The target is the nuclease associated modular domain-containing protein.

Target sequence: MRVKIVKSPDRKKKFRAILEDGRTVDFGASGYSDYTKHKNPSRMRSYVLRHGGRVPKRTIAERDPERIHKMMLDVTSSDKEDWKKSGIDGAGFWSRWYLWGHPTFEGAKKIISKKFGLSFV

Starting minibinder: SQEEEDEETKEYLVEIAKKLKKRAKSPKHKKEFEEIIENAKSMSLEEVMAKPDEIMNGIKAAAKAAQ

Predicted complex (target, then binder):
Amino acid sequence: MRVKIVKSPDRKKKFRAILEDGRTVDFGASGYSDYTKHKNPSRMRSYVLRHGGRVPKRTIAERDPERIHKMMLDVTSSDKEDWKKSGIDGAGFWSRWYLWGHPTFEGAKKIISKKFGLSFV
Amino acid sequence: SQEEEDEETKEYLVEIAKKLKKRAKSPKHKKEFEEIIENAKSMSLEEVMAKPDEIMNGIKAAAKAAQ
Repeated sequence: MRVKIVKSPDRKKKFRAILEDGRTVDFGASGYSDYTKHKNPSRMRSYVLRHGGRVPKRTIAERDPERIHKMMLDVTSSDKEDWKKSGIDGAGFWSRWYLWGHPTFEGAKKIISKKFGLSFV
Repeated sequence: SQEEEDEETKEYLVEIAKKLKKRAKSPKHKKEFEEIIENAKSMSLEEVMAKPDEIMNGIKAAAKAAQ
């Protein structure tokens, strides 16, 4: 399935995902930082925990930034949101992966494509 | 440039509108998609997104109800 990310026409949101079947998802609260801005793996881990991510204890204890980033890629379940392919019509999915999955947008797109089989246009 | 990206996005939205027009069962929805297809070049990206957003939300609700 193809997807295009654009600026959201809703001023309260950062982005809109436009799925090729016509579904749209506005995501990312305007005025708040995200992993692509601060590039800090510890802050990314805090985001994932606040949004109900099922983070193993050893991952919570990790202090090395590179290891935090890599270990957090395996945190795909949440008690509060749907972060799997079934959640692609929800803001929580796109925030988790596009804004909080990698310190760059291009890296986040690669993660989403590899994990969920979406094609960015 | 931003203008080039906006045009690419409009082309993508026209492509979606063509697919949704084929699927639409309502003559009203078919006509709304046709208007987007015919007029997108003369519209701003904001204008194109506002029209499909209203229609797409309606189709999204209908698809969810059919599950």

All structures and binding effects described here are computed, and none has been measured.

## Round 1: Met49Glu

As a result of Met49Glu, much of the predicted affinity is lost. Binder Met49, on helix 3, rests against target Pro9, and with glutamate there the binder has no reliable placement. A charged group is probably a poor partner for the nonpolar proline ring. The starting design remains the current lead.

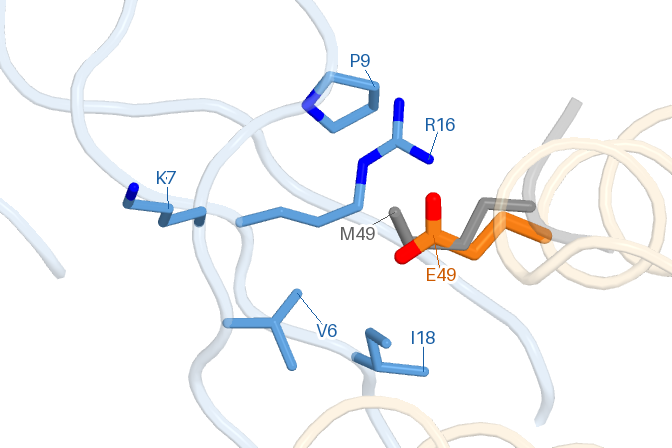
Met49Glu near target Val6, Pro9 and Arg16, with the old side chain gray, the new one orange and target residues blue. Here and below, any dashes link polar atoms that lie close in one sampled model; some don't hold up in repeat predictions, and the text doesn't count them.

## Round 2: Glu8Met

With Glu8Met, predicted binding improves over the current lead. Binder Glu8, on helix 1, only grazes target Lys4, and methionine makes no lasting contact with the target. However, binder Glu5 gains a salt bridge to Lys4, so the benefit may be indirect: removing one acid could let the lysine settle on another. Glu8Met is carried forward.

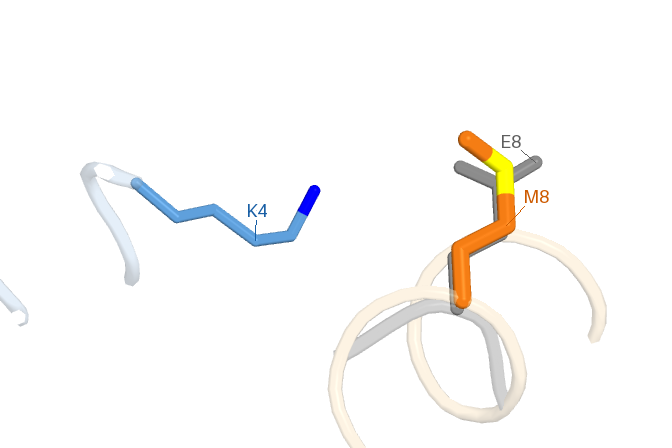
Glu8Met beside target Lys4.

## Round 3: Glu15Gln/Asp53Asn

The prediction for Glu15Gln/Asp53Asn is impaired binding. Binder Glu15 forms a salt bridge with target Arg2, and binder Asp53 with target Arg16. The amides keep the shapes but lose both bridges: Gln15 has no stable partner, and Asn53 only brushes target Arg16 and Thr24. Binder Thr9 picks up contact with target Val6, but the lost charges probably outweigh it. The cost cannot be divided between the substitutions, and neither is kept.

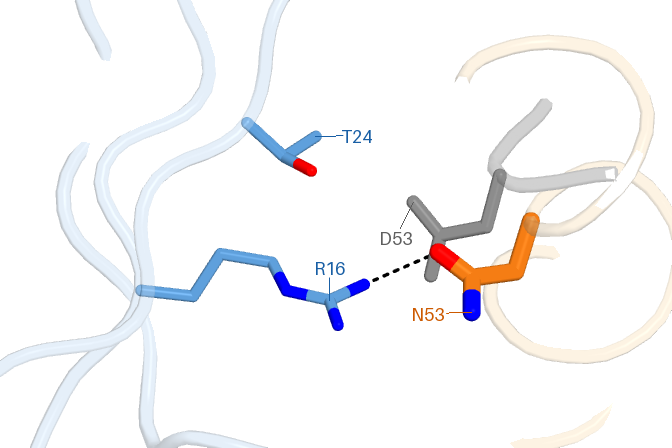
Asp53Asn with target Arg16 and Thr24.

## Round 4: Tyr12Asp/Ile16Asn

Tyr12Asp/Ile16Asn causes a large loss of computed affinity. Binder Tyr12 lies against target Arg2, Val3, Lys4, Ile18, Glu20 and Val121, and hydrogen bonds to the backbone of Arg2, Ile18 and Glu20. One helical turn along, binder Ile16 leans on target Glu20. The variant has no dependable docking position, plausibly because small polar side chains cannot cover this surface, though either substitution could be responsible.

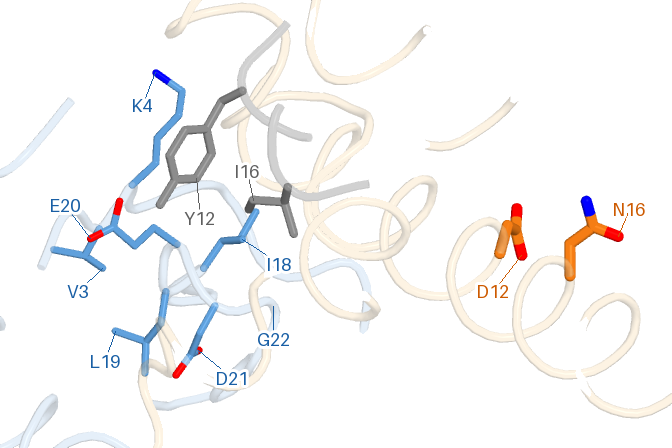
Tyr12Asp/Ile16Asn laid onto the earlier design's pose, near target Val3, Lys4, Ile18 and Glu20.

## Round 5: Thr9Ser/Asp53Glu

With Thr9Ser/Asp53Glu, modelled binding deteriorates against the current lead. Binder Ser9 retains threonine's contact with target Lys4, whereas binder Glu53 loses the salt bridge and hardly meets target Arg16. Since the charge is unchanged, that bridge seems to depend on aspartate's length as well. The missing methyl at position 9 may also contribute, and both substitutions are dropped.

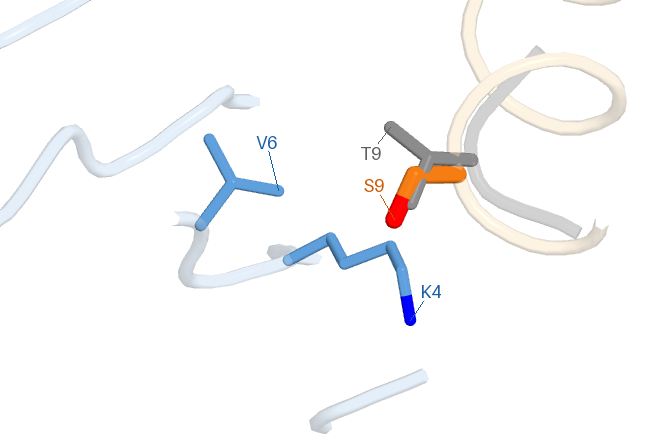
Thr9Ser with target Lys4 and Val6.

## Round 6: Ile16Val

The prediction for Ile16Val is essentially unaltered binding. Valine sits against target Glu20 as isoleucine does, and binder Leu20 gains contact with target Gly22. A slightly smaller side chain with the same branching appears sufficient, but it offers no clear advantage, so Ile16 stays.

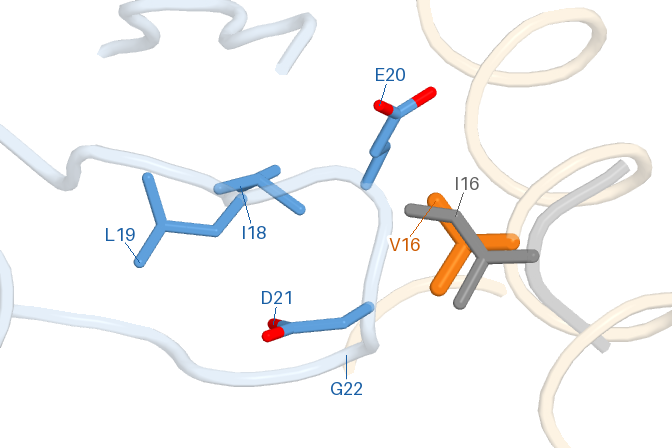
Ile16Val beside target Ile18 through Gly22.

## Round 7: Tyr12Phe/Ile16Arg

As a result of Tyr12Phe/Ile16Arg, predicted affinity falls steeply, and no convincing complex emerges. Binder position 12 loses the hydroxyl that can hydrogen bond to the target backbone, while position 16 trades compact packing against target Glu20 for a long, charged chain. Arginine could in principle pair with that glutamate, but no benefit shows. This round cannot separate the two substitutions, and neither is adopted.

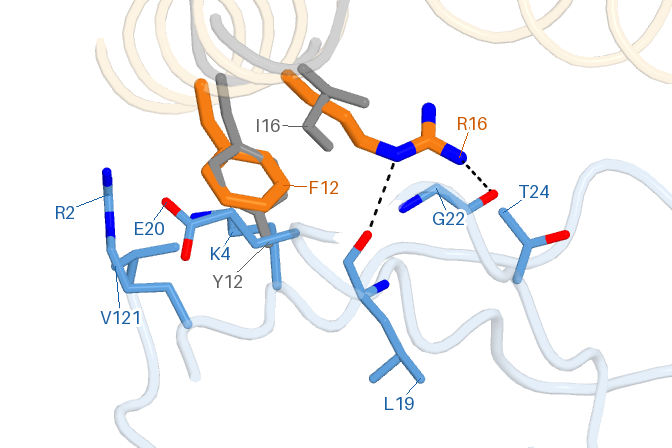
Tyr12Phe/Ile16Arg with target Arg2, Lys4, Glu20 and Val121.

## Round 8: Thr9Val

With Thr9Val, computed binding drops far below the current lead. Binder Thr9 lies against target Lys4, and replacing its hydroxyl with a methyl leaves the binder's placement uncertain. The residues are nearly the same size, which suggests that the hydroxyl matters, as does the milder loss in the serine-containing variant. Thr9 shows no hydrogen bond to the target, however, so the contacts do not establish why.

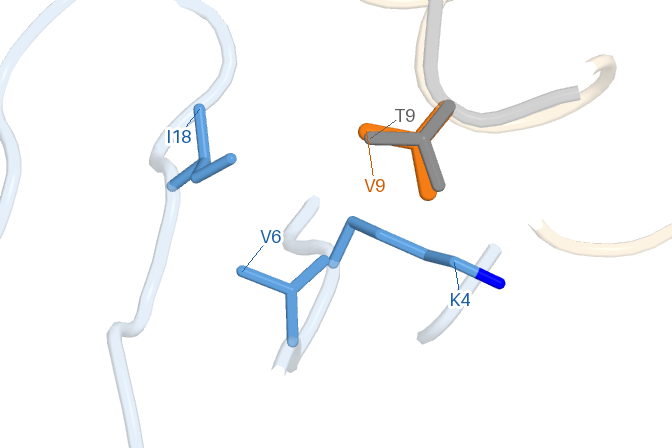
Thr9Val with target Lys4, Val6 and Ile18.

## Round 9: Tyr12Pro

The prediction for Tyr12Pro is severely impaired binding, with no well-defined complex. Proline removes the aromatic ring that spans target Arg2, Lys4, Ile18 and their neighbours. It also lacks the backbone NH needed within a helix, so lost packing and distortion of binder helix 1 are both likely causes.

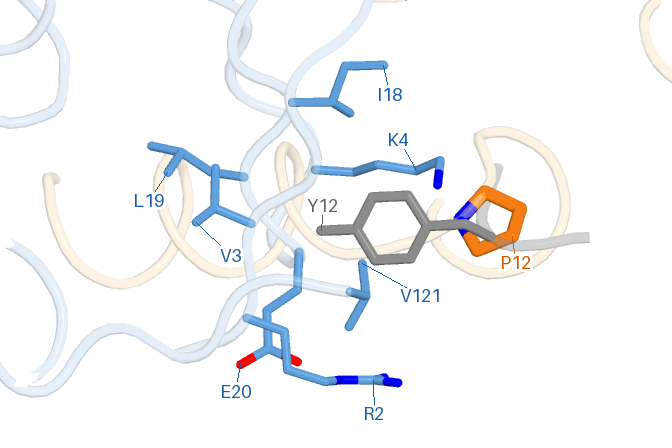
Tyr12Pro laid onto the earlier design's pose, among target Arg2, Lys4, Ile18, Glu20 and Val121.

## Round 10: Thr9Leu/Leu13Tyr

Thr9Leu/Leu13Tyr costs much of the expected affinity. In the current lead, binder Thr9 meets target Lys4 and binder Leu13 meets target Ile18, whereas the variant cannot be placed reliably. Both replacements are larger and may crowd the target's strands. Position 9 also loses its hydroxyl again, so Leu13Tyr cannot be judged separately.

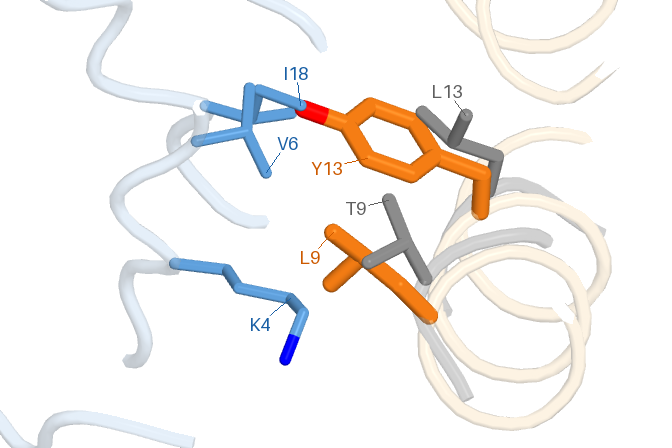
Thr9Leu/Leu13Tyr laid onto the earlier design's pose, with target Lys4, Val6 and Ile18.

## Round 11: Lys60Leu

With Lys60Leu, predicted binding weakens relative to the current lead. Both side chains reach from binder helix 3 to target Arg23, and the variant adds contact between binder Thr9 and target Val6. Removing a positive charge beside arginine might seem helpful, and the contacts do not explain the loss. Lys60 stays.

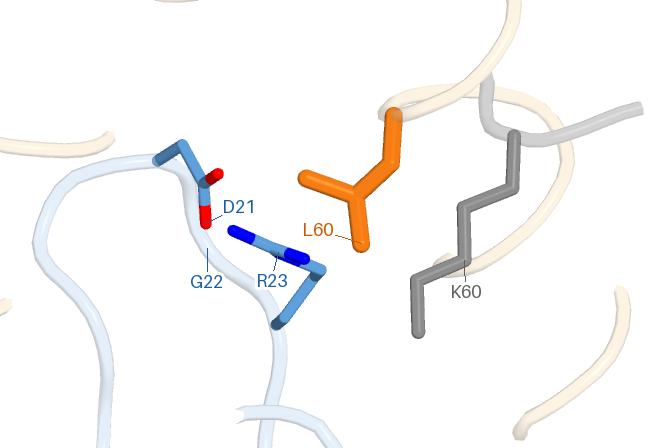
Lys60Leu near target Asp21, Gly22 and Arg23, with the old binder laid onto the new pose.

## Round 12: Ile16Met

The prediction for Ile16Met is greatly impaired binding. Binder Ile16 fits against target Glu20, but the methionine variant finds no settled arrangement. Since valine is tolerated, hydrophobicity alone seems insufficient. The position probably prefers a compact, beta-branched side chain, which also fits the losses in the pairs containing asparagine and arginine.

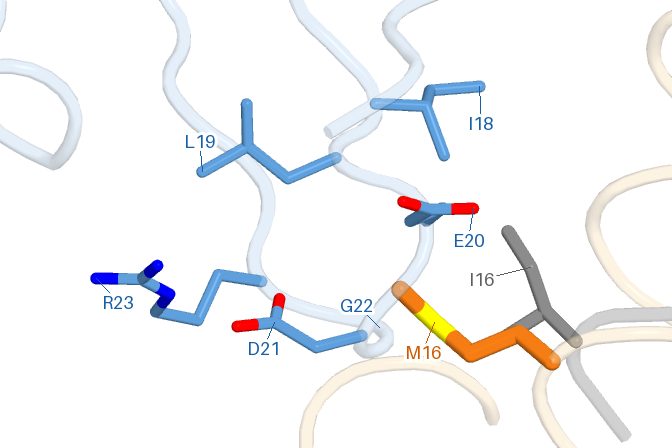
Ile16Met laid onto the earlier design's pose, beside target Ile18 through Arg23.

## Round 13: Val14Ala/Pro52Lys

As a result of Val14Ala/Pro52Lys, predicted affinity rises substantially. Neither original binder residue has a persistent target contact, nor does Ala14. Lys52, however, hydrogen bonds to the backbone of target Gly22, and binder Thr9 gains contact with target Val6. The new bond is a plausible cause, and removing proline may also steady helix 3, but neither substitution is tested alone. Both join Glu8Met in the current lead.

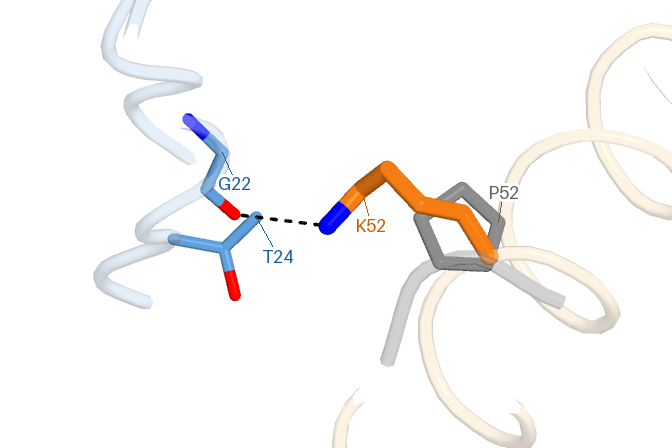
Pro52Lys with target Gly22 and Thr24.

## Round 14: Thr9Glu/Arg23Asp

With Thr9Glu/Arg23Asp, modelled binding deteriorates sharply against the current lead, and the binder loses its defined position. Binder Thr9 sits against target Lys4 and Val6, where glutamate may be too long or too costly to bury. Binder Arg23 lightly contacts target Asp21, so aspartate could introduce repulsion. Either effect might account for the result.

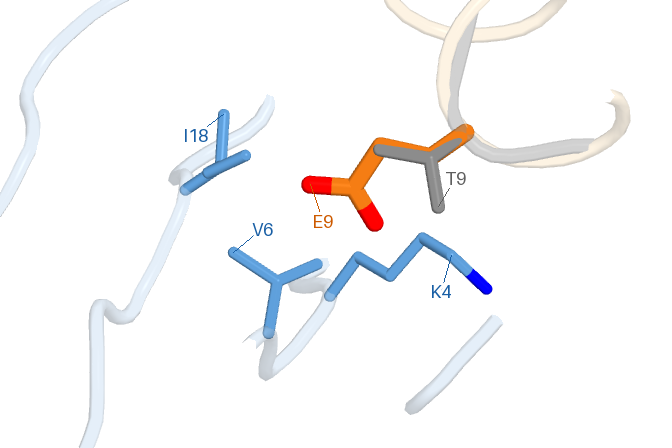
Thr9Glu laid onto the earlier design's pose, with target Lys4, Val6 and Ile18.

## Round 15: Glu15Pro

The prediction for Glu15Pro is much weaker binding, without a trustworthy docked structure. The substitution removes the binder's salt bridge to target Arg2. The variant containing Gln15 also loses that bridge yet suffers less, suggesting that proline additionally disrupts helix 1.

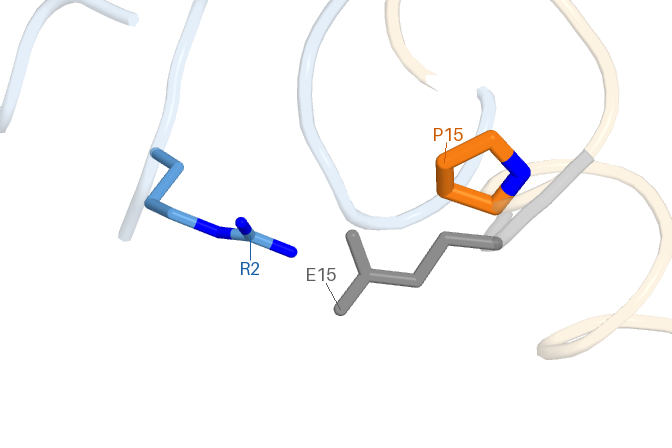
Glu15Pro laid onto the earlier design's pose, beside target Arg2.

## Round 16: Tyr12Phe

Tyr12Phe brings a gain in computed affinity. The binder's tyrosine hydrogen bonds to the target backbone disappear, but phenylalanine keeps the packing against target Arg2, Lys4, Ile18, Glu20 and Val121 and adds Val3. The ring appears to be what matters, and the hydroxyl may not repay the cost of leaving water. This points to Ile16Arg as the likelier problem in round 7, although the lead differs between those rounds. Tyr12Phe is kept.

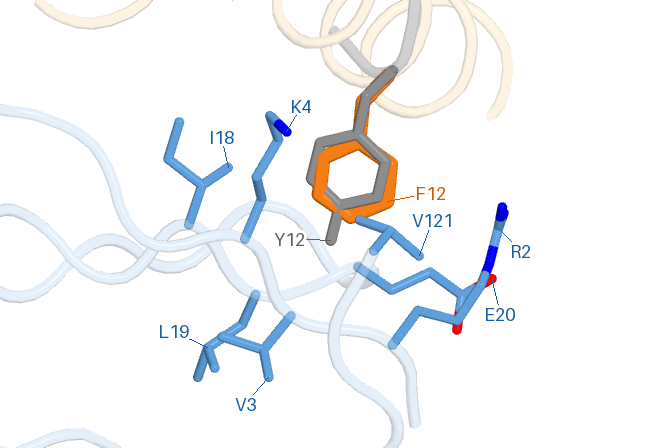
Tyr12Phe among target Arg2, Val3, Lys4, Ile18, Glu20 and Val121.

## What the target wants

The best design carries Glu8Met/Tyr12Phe/Val14Ala/Pro52Lys. It has a confidently modelled interface and is predicted to bind far better than the starting design.

Final sequence: SQEEEDEMTKEFLAEIAKKLKKRAKSPKHKKEFEEIIENAKSMSLEEVMAKKDEIMNGIKAAAKAAQ

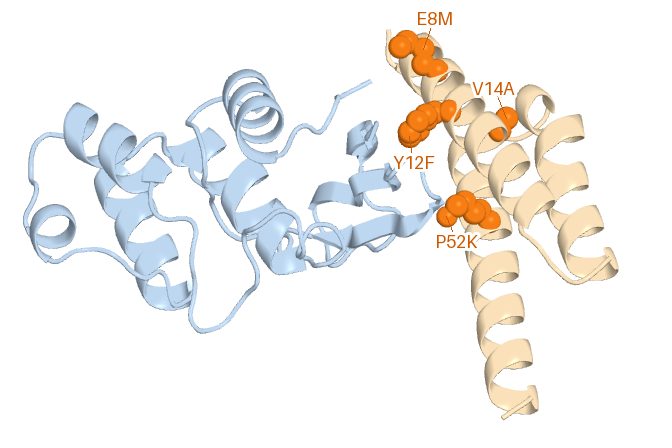
The whole final complex, with the target pale blue, the binder pale orange and side chains that differ from the start as orange spheres.

The predictions favor a helix laid against the target's strands around Lys4 and Ile18, centred on an aromatic ring at binder position 12, preferably phenylalanine. Beside it, they favor threonine at position 9 and isoleucine or valine at 16. Binder Leu13 covers target Ile18, though it is never varied alone.

Around this core, the favored design pairs binder Glu5, Glu15 and Asp53 with target Lys4, Arg2 and Arg16 respectively, and binder Lys19 with target Glu20. Methionine does better than glutamate at binder position 8. On helix 3, the predictions support Met49 against target Pro9, lysine over leucine at 60, and Lys52 reaching the backbone of target Gly22, tested only together with Ala14.

The predictions argue against proline at binder positions 12 and 15, glutamate at 49, long side chains at 16 and loss of the hydroxyl at 9. Even conservative substitutions at 15 and 53 deserve caution, since every variant containing one loses a salt bridge and is predicted to bind less well.